Engineer: What surface of the target does this nanobody cover?

Analyst: The target is a bacterial DUF5615 domain-containing protein, and the binder lies across a helical stretch and a neighbouring strand and turn, where hydrophobic side chains sit among charged ones. Every structure and ranking here is a computed prediction, with no measured affinity behind it.

Engineer: The target sequence is: MKILLDMNLSPSWVSTLRDGGHQATHWSSVGDASAPDTEIMQWARDHEHVVFTHDLDYGALLYATNASAPSVIQIRGEELRPQFIGDLVMSAIRKASVDLLAGALVTIDPHKMRISTLPLGRKG

The starting binder is: QWQLVESGGGLVQAGGSLRLSCTASGFTFSDLDMGWYRQTAGNEREWVAFIYSDGGTRYADSVKGRFTISRDNAKNTVYLQMNSLKPEDTAVYYCATLARYPGSEREAEFYWGQGTPVTVSS

Predicted starting complex, target first:
Amino acid sequence: MKILLDMNLSPSWVSTLRDGGHQATHWSSVGDASAPDTEIMQWARDHEHVVFTHDLDYGALLYATNASAPSVIQIRGEELRPQFIGDLVMSAIRKASVDLLAGALVTIDPHKMRISTLPLGRKG
Amino acid sequence: QWQLVESGGGLVQAGGSLRLSCTASGFTFSDLDMGWYRQTAGNEREWVAFIYSDGGTRYADSVKGRFTISRDNAKNTVYLQMNSLKPEDTAVYYCATLARYPGSEREAEFYWGQGTPVTVSS
């Protein structure tokens, strides 16, 4: 899976993801470190990458724009460092891979993973 | 009920060997990816080894060449074979997995065992 890490994630996640068989790119090798989330999301859409982030704003942007892409993996919690829980996060990504390829927001915290299908929200 | 239970811990002399077991109940075990972690008093829990459902393995640098993780799907059990043990391997050892709860199609939880203590004396 092609994964784009935003500036808020440690570059050490790159090697962790690559060891898990993913094509991982850190935003610092792509564009301006001060780029807004909307630019990072557009690049991910254009290059068919899943965004991997600590930033809660990506979920909010997906909701606000009713977007079907990019898929986002959102890590919540400082305990979720690659040297501590990286292989459990890799397991989470693998279990959610069908959803992530189809369009999803996957949130991971120290206790659970949740998958939300894109676009976010309900039709009434 | 979903449960992970570690066993096989104890007191062992430096240079010795010990095999830990983690038995899973209630899970579809063949689908689980499983990890071993350890924690010393006053420190954060650290990763030790990981085995994927397809049999792939990964190890922390501190244990490579000394520890081997394996699985027996027929017994719903993951093992950690610990050889050439050192006093710094003294810790409580935990197994963990991420598993979907039946009836929650969009959620999975991290499950941890209660731990098995290992003491390596000089």

Numbering runs sequentially along each chain, without an antibody scheme, and each mutant is compared with the parent, the best design so far. What does glutamine in place of Glu109, in CDR3, do?

Analyst: It scores above the start and becomes the parent. Either residue only grazes the target's His111 and Lys112. The swap removes a negative charge at much the same size, but the contacts don't explain the gain.

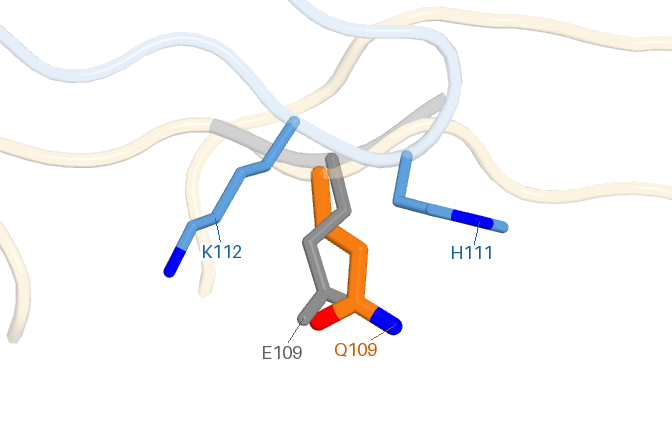
Glutamine in place of Glu109 near target His111 and Lys112, with the old side chain gray, the new one orange and target residues blue. In every panel, a dashed line is a polar contact in that particular model; some don't hold up in repeat predictions, and the text doesn't count them.

Engineer: And phenylalanine in place of Arg58, in CDR2?

Analyst: That mutant ranks far lower. The arginine lies against the target's Asp87 and forms a salt bridge with it, whereas the mutant has no reliably predicted pose. A nonpolar ring is probably a poor partner for that carboxylate.

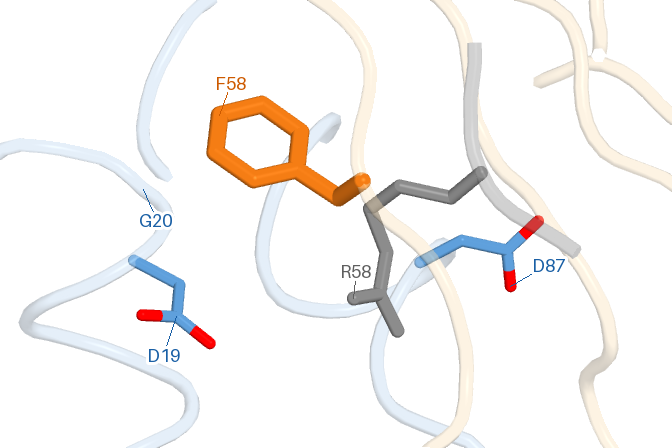
Phenylalanine in place of Arg58, with target Asp19, Gly20 and Asp87.

Engineer: How about valine in place of Phe110, in CDR3?

Analyst: It ranks about level, so the parent keeps phenylalanine. The ring nestles among the target's Leu88, Ile108, Pro110, His111 and Lys112. Valine reaches only Pro110 and His111, but retains the backbone hydrogen bond to His111. Elsewhere, binder Phe50 loses target Leu88, and binder Glu44 nears the like-charged target Glu79. A smaller hydrophobic residue seems adequate despite all that.

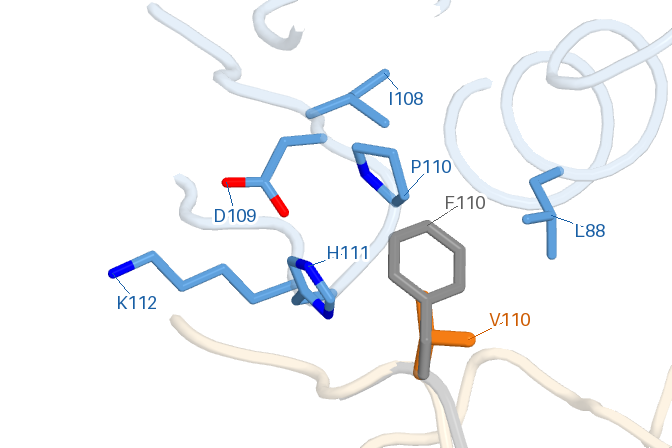
Valine in place of Phe110, with target Leu88 and Ile108 through Lys112.

Engineer: What happens with tryptophan in place of Phe50, in CDR2?

Analyst: The mutant scores far below the parent. Phe50 rests on the target's helix at Asp87 and Leu88, and with tryptophan the binder cannot be placed with confidence. The larger ring may not fit in that space.

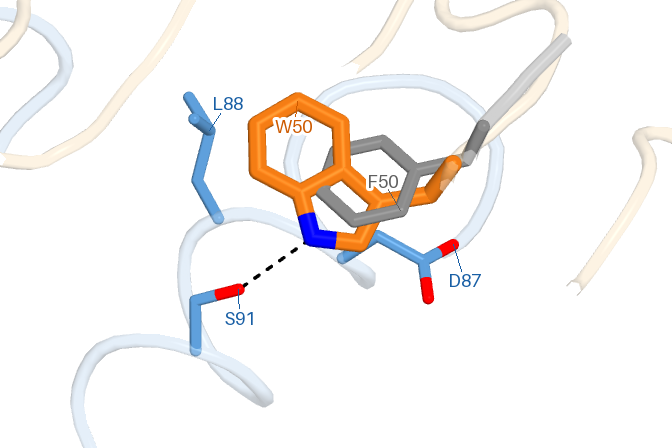
Tryptophan in place of Phe50, beside target Asp87, Leu88 and Ser91.

Engineer: Back in CDR3, what about threonine in place of Phe110?

Analyst: It ranks lower. Threonine keeps the backbone bond to target His111 and hydrogen-bonds to the backbone of target Pro110, but gives up the ring's packing against Leu88 and Ile108. Binder Phe50 and Glu44 change as they do with valine, while binder Asp54 gains a salt bridge to target Arg94. Since threonine is about valine's size, its polarity is the likelier cost.

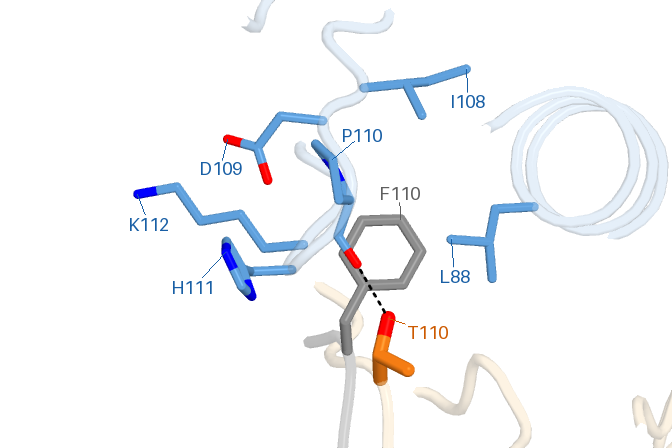
Threonine in place of Phe110, with target Leu88, Ile108, Pro110 and His111.

Engineer: And valine in place of Arg106, in the same loop?

Analyst: That scores below the parent. Arginine makes a salt bridge with the target's Asp99, hydrogen-bonds to its Thr117 and lies along its Ile115. Valine preserves only the backbone bond to Ile115, and binder Tyr37 also comes off target Phe84. Both the reach and the charge of arginine appear useful.

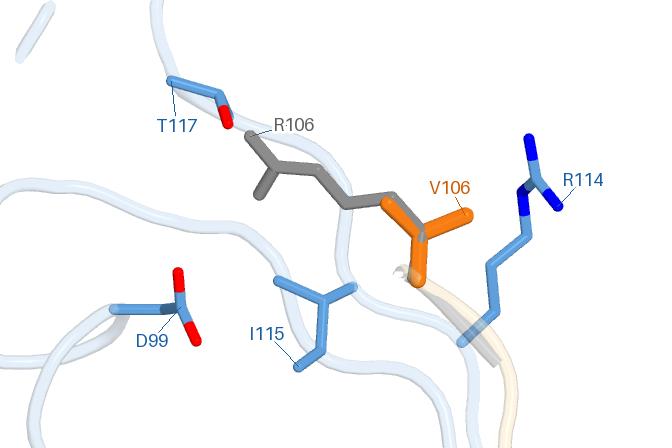
Valine in place of Arg106, with target Asp99, Ile115 and Thr117.

Engineer: How does tyrosine in place of Arg58 fare?

Analyst: It ranks much lower. No dependable pose emerges to replace the one with arginine's salt bridge to target Asp87. Tyrosine can donate a hydrogen bond yet fares like phenylalanine, which suggests that the bulky, rigid ring is the trouble.

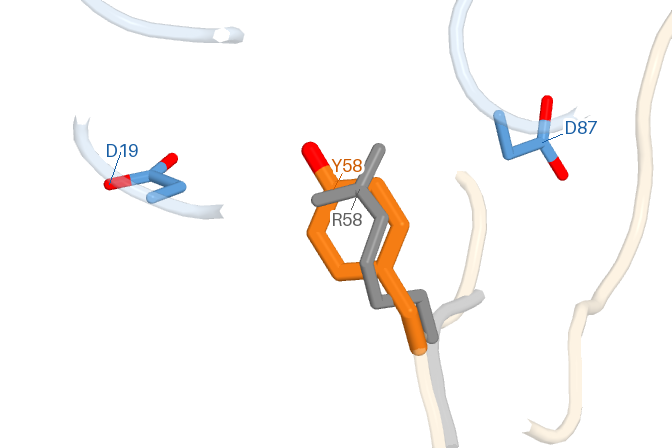
Tyrosine in place of Arg58, with target Asp19 and Asp87.

Engineer: What about proline in place of Ser53, in CDR2?

Analyst: This one scores far below the parent. Serine only brushes the target's Arg94, so lost contact hardly explains why the mutant's placement is uncertain. Proline restricts the backbone and removes an amide hydrogen, and may distort the loop.

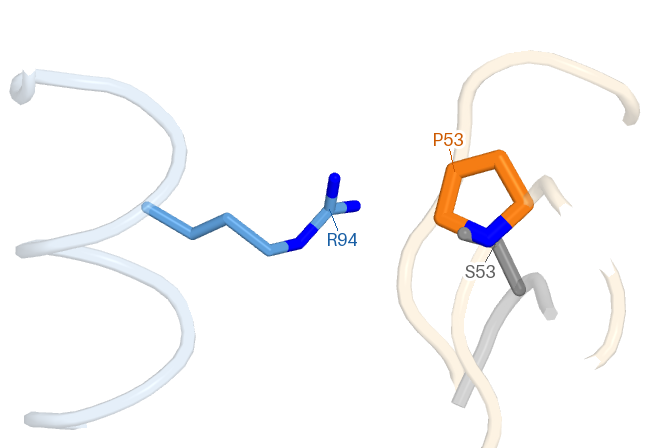
Proline in place of Ser53, near target Arg94.

Engineer: Next door, what does phenylalanine in place of Tyr52 do?

Analyst: It ranks lower. Tyrosine presses against target Asp87 and hydrogen-bonds to it, while phenylalanine merely skims Asp87 and Arg94. Binder Trp47 picks up a hydrogen bond to Asp87, apparently without making up the difference. The swap removes only a hydroxyl, so that group seems to matter.

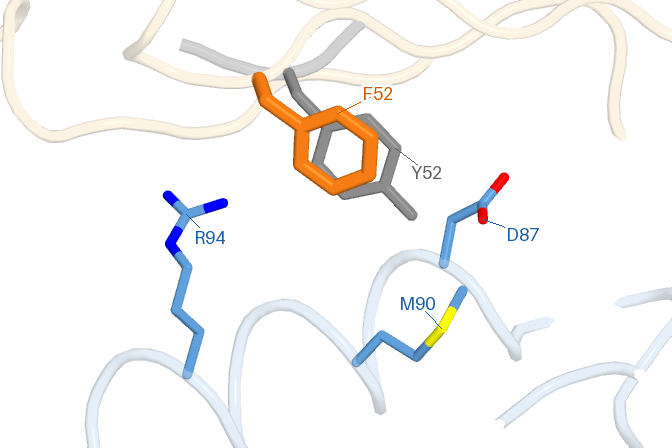
Phenylalanine in place of Tyr52, with target Asp87, Met90 and Arg94.

Engineer: And tyrosine in place of Phe50?

Analyst: The parent scores far above it. Phenylalanine's packing against target Asp87 and Leu88 gives way to a complex too uncertain to interpret. Together with the tryptophan result, this suggests a snug site without room even for an added hydroxyl.

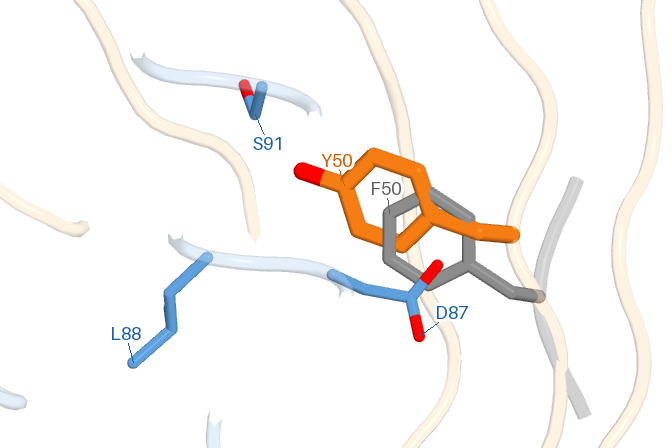
Tyrosine in place of Phe50, beside target Asp87, Leu88 and Ser91.

Engineer: What about serine in place of Asp31, in CDR1, together with glutamate in place of Gln109?

Analyst: The pair ranks lower. Ser31 makes a backbone hydrogen bond with target Lys95, which the parent's aspartate scarcely reaches. Binder position 109 stays peripheral, but binder Glu107 loses its salt bridge to target Arg114. Restoring Glu109 undoes a favorable swap and plausibly contributes, though serine's own effect is unresolved.

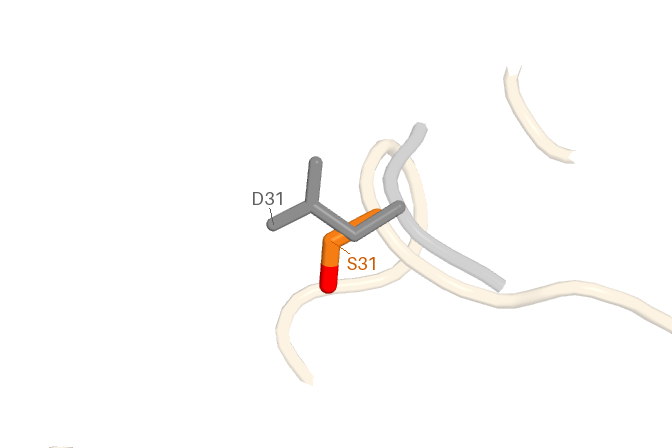
Serine in place of Asp31, with no target residue close enough to draw.

Engineer: And glutamine in place of Asp31 with asparagine in place of Phe110?

Analyst: That scores far below the parent. There is no trustworthy pose to inspect. In the parent, Asp31 hardly meets target Lys95, while Phe110 is well packed around the target's turn. Losing the ring is therefore the likelier cause, but neither swap appears alone.

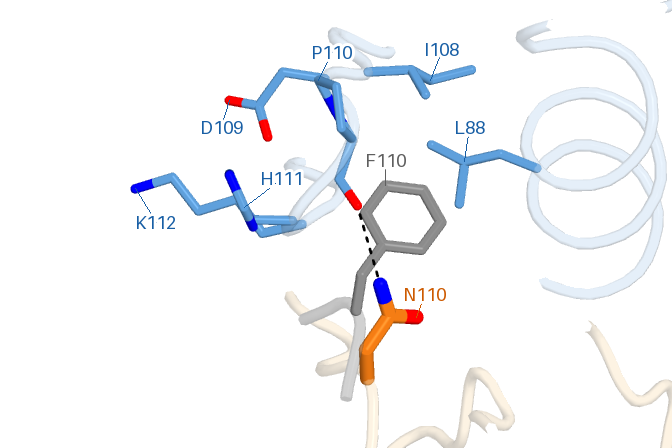
Asparagine in place of Phe110, with target Leu88 and Ile108 through Lys112.

Engineer: What comes of aspartate in place of Leu98, in CDR3?

Analyst: It ranks lower. Leucine sits against the target's Ala92, Lys95 and Met113. With aspartate the binder adopts a different pose, in which the new residue forms a salt bridge with target Arg76 and hydrogen bonds with target Thr107 and Arg114. The original, largely nonpolar patch probably disfavors a buried charge.

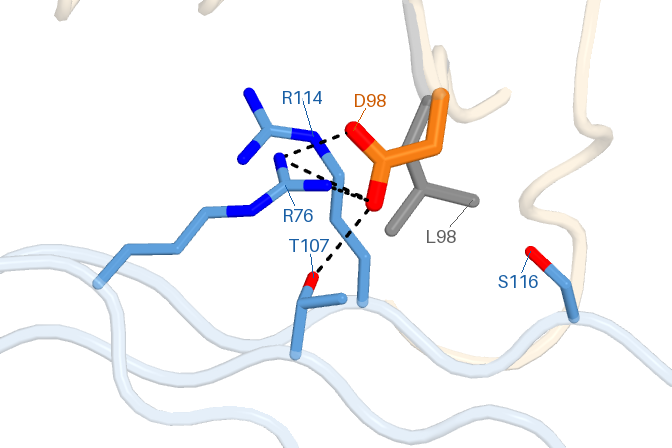
Aspartate in place of Leu98, with the old binder laid onto the new pose near target Arg76, Thr107 and Arg114.

Engineer: How about serine in place of Phe110?

Analyst: Serine scores far below the parent. The ring's contacts with target Leu88, Ile108 and the turn have no counterpart, as the pose is unresolved. Across valine, threonine and serine, this position seems to tolerate some shrinkage, but not a residue both small and polar.

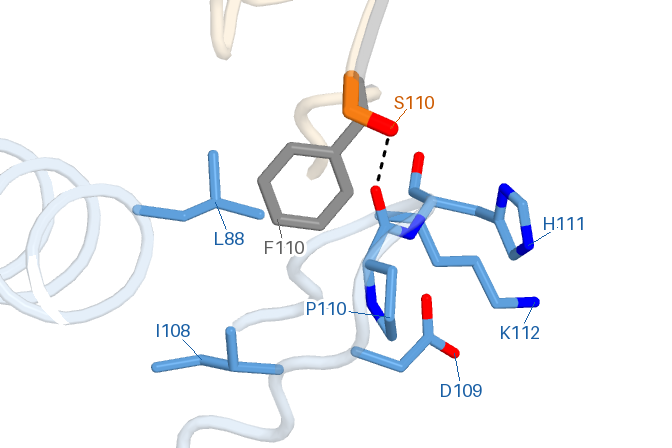
Serine in place of Phe110, with target Leu88, Ile108, Pro110 and His111.

Engineer: In CDR2, what about aspartate in place of Gly56 with asparagine in place of Arg58?

Analyst: This mutant ranks higher, and both swaps pass into the new parent. Asn58 hydrogen-bonds to target Asp87 where arginine forms a salt bridge, and Asp56 just reaches target Arg94, where glycine has no steady contact. In the framework, Tyr37 trades target Phe84 for packing and a hydrogen bond at Ile85, and Trp47 settles against target Gly86. Binder Asp33 loses its salt bridge to Arg94. Neither swap can take sole credit, but a positive charge at position 58 is evidently dispensable in this pairing.

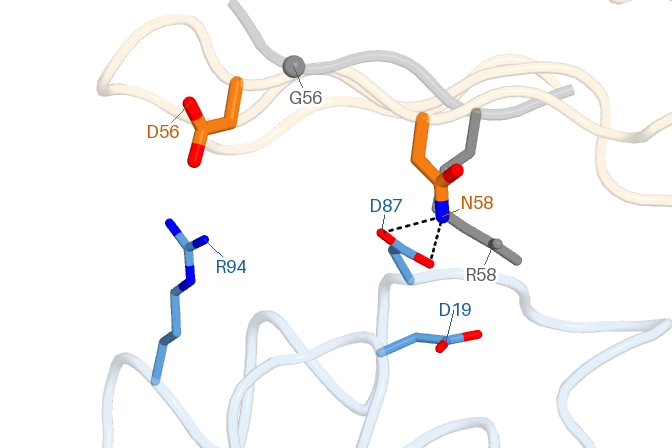
Asparagine in place of Arg58 and aspartate in place of Gly56, with target Asp19, Asp87 and Arg94.

Engineer: And tryptophan in place of Ala108, in CDR3?

Analyst: It scores above the parent and is carried forward. Alanine offers just a backbone hydrogen bond to target Met113. Tryptophan keeps that and lays its ring against Met113 and target Lys95, although binder Leu98 loses its own contact with Met113. Covering the nonpolar parts of those long side chains probably accounts for the gain.

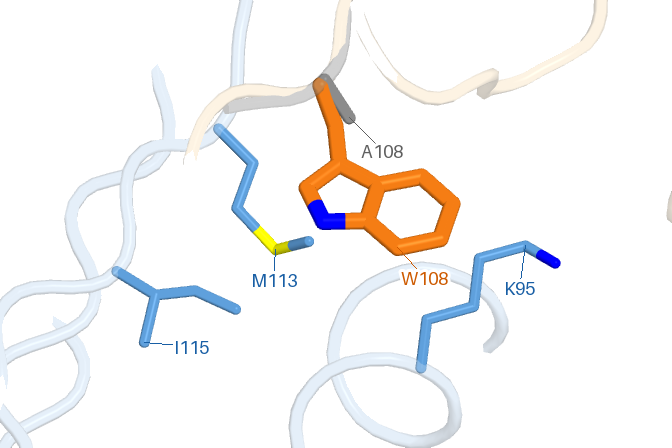
Tryptophan in place of Ala108, with target Lys95, Met113 and Ile115.

Engineer: What about tryptophan in place of Asp31 with isoleucine in place of Thr97, in CDR3?

Analyst: The combination ranks far lower. In the parent, Asp31 has a backbone hydrogen bond with target Lys95, and Thr97 lightly touches target Leu88. The mutant yields no convincing pose, so the contacts cannot say which swap is responsible.

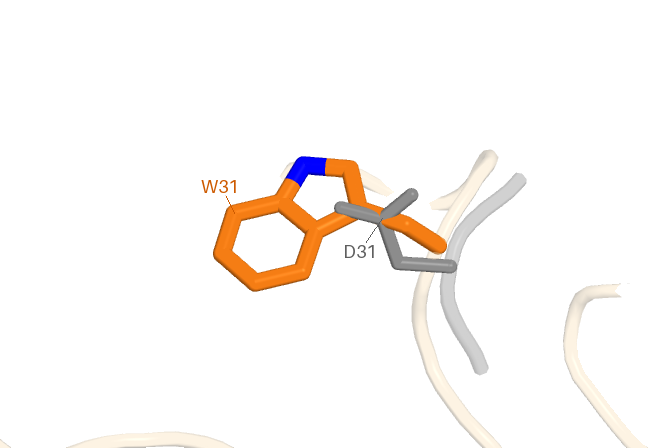
Tryptophan in place of Asp31, with no target residue near enough to show.

Engineer: And glycine in place of Ala96, at the base of CDR3?

Analyst: It scores about the same, and the parent stays. Both residues only graze target Leu88, so the methyl group seems to add little.

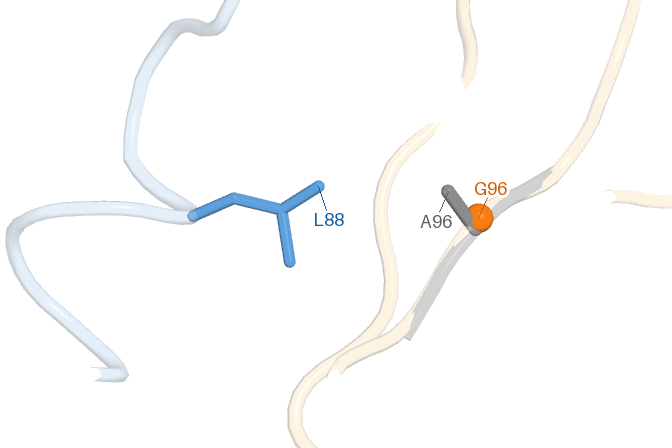
Glycine in place of Ala96, near target Leu88.

Engineer: Which design ranks highest overall?

Analyst: The one carrying Asp56, Asn58, Trp108 and Gln109. It scores far above the start, and its interface is confidently predicted. Its sequence is: QWQLVESGGGLVQAGGSLRLSCTASGFTFSDLDMGWYRQTAGNEREWVAFIYSDGDTNYADSVKGRFTISRDNAKNTVYLQMNSLKPEDTAVYYCATLARYPGSEREWQFYWGQGTPVTVSS

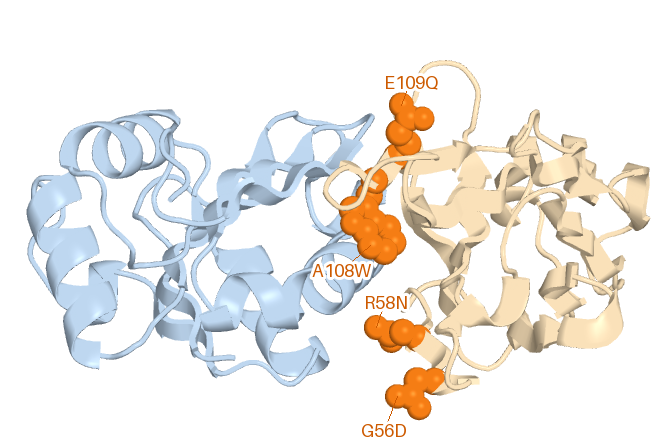
The whole final complex, with the target pale blue, the binder pale orange and side chains that differ from the start as orange spheres.

Engineer: So what does this target want from a binder?

Analyst: Along the helix, the predictions favor hydrogen-bond donors around target Asp87: tyrosine at binder position 52, and a polar, nonaromatic residue at 58, best as asparagine paired with Asp56. They also favor phenylalanine at 50, against target Leu88.

Along the strand and turn, they favor a CDR3 whose backbone pairs with target His111, Met113 and Ile115. Its preferred side chains are arginine at 106, reaching target Asp99, tryptophan at 108, covering target Lys95 and Met113, and a hydrophobic residue at 110. Leucine suits position 98, and glutamine outranks glutamate at 109.

The predictions go against aromatic rings at 58, larger rings at 50, proline at 53, aspartate at 98, a short nonpolar residue at 106 and small polar residues at 110.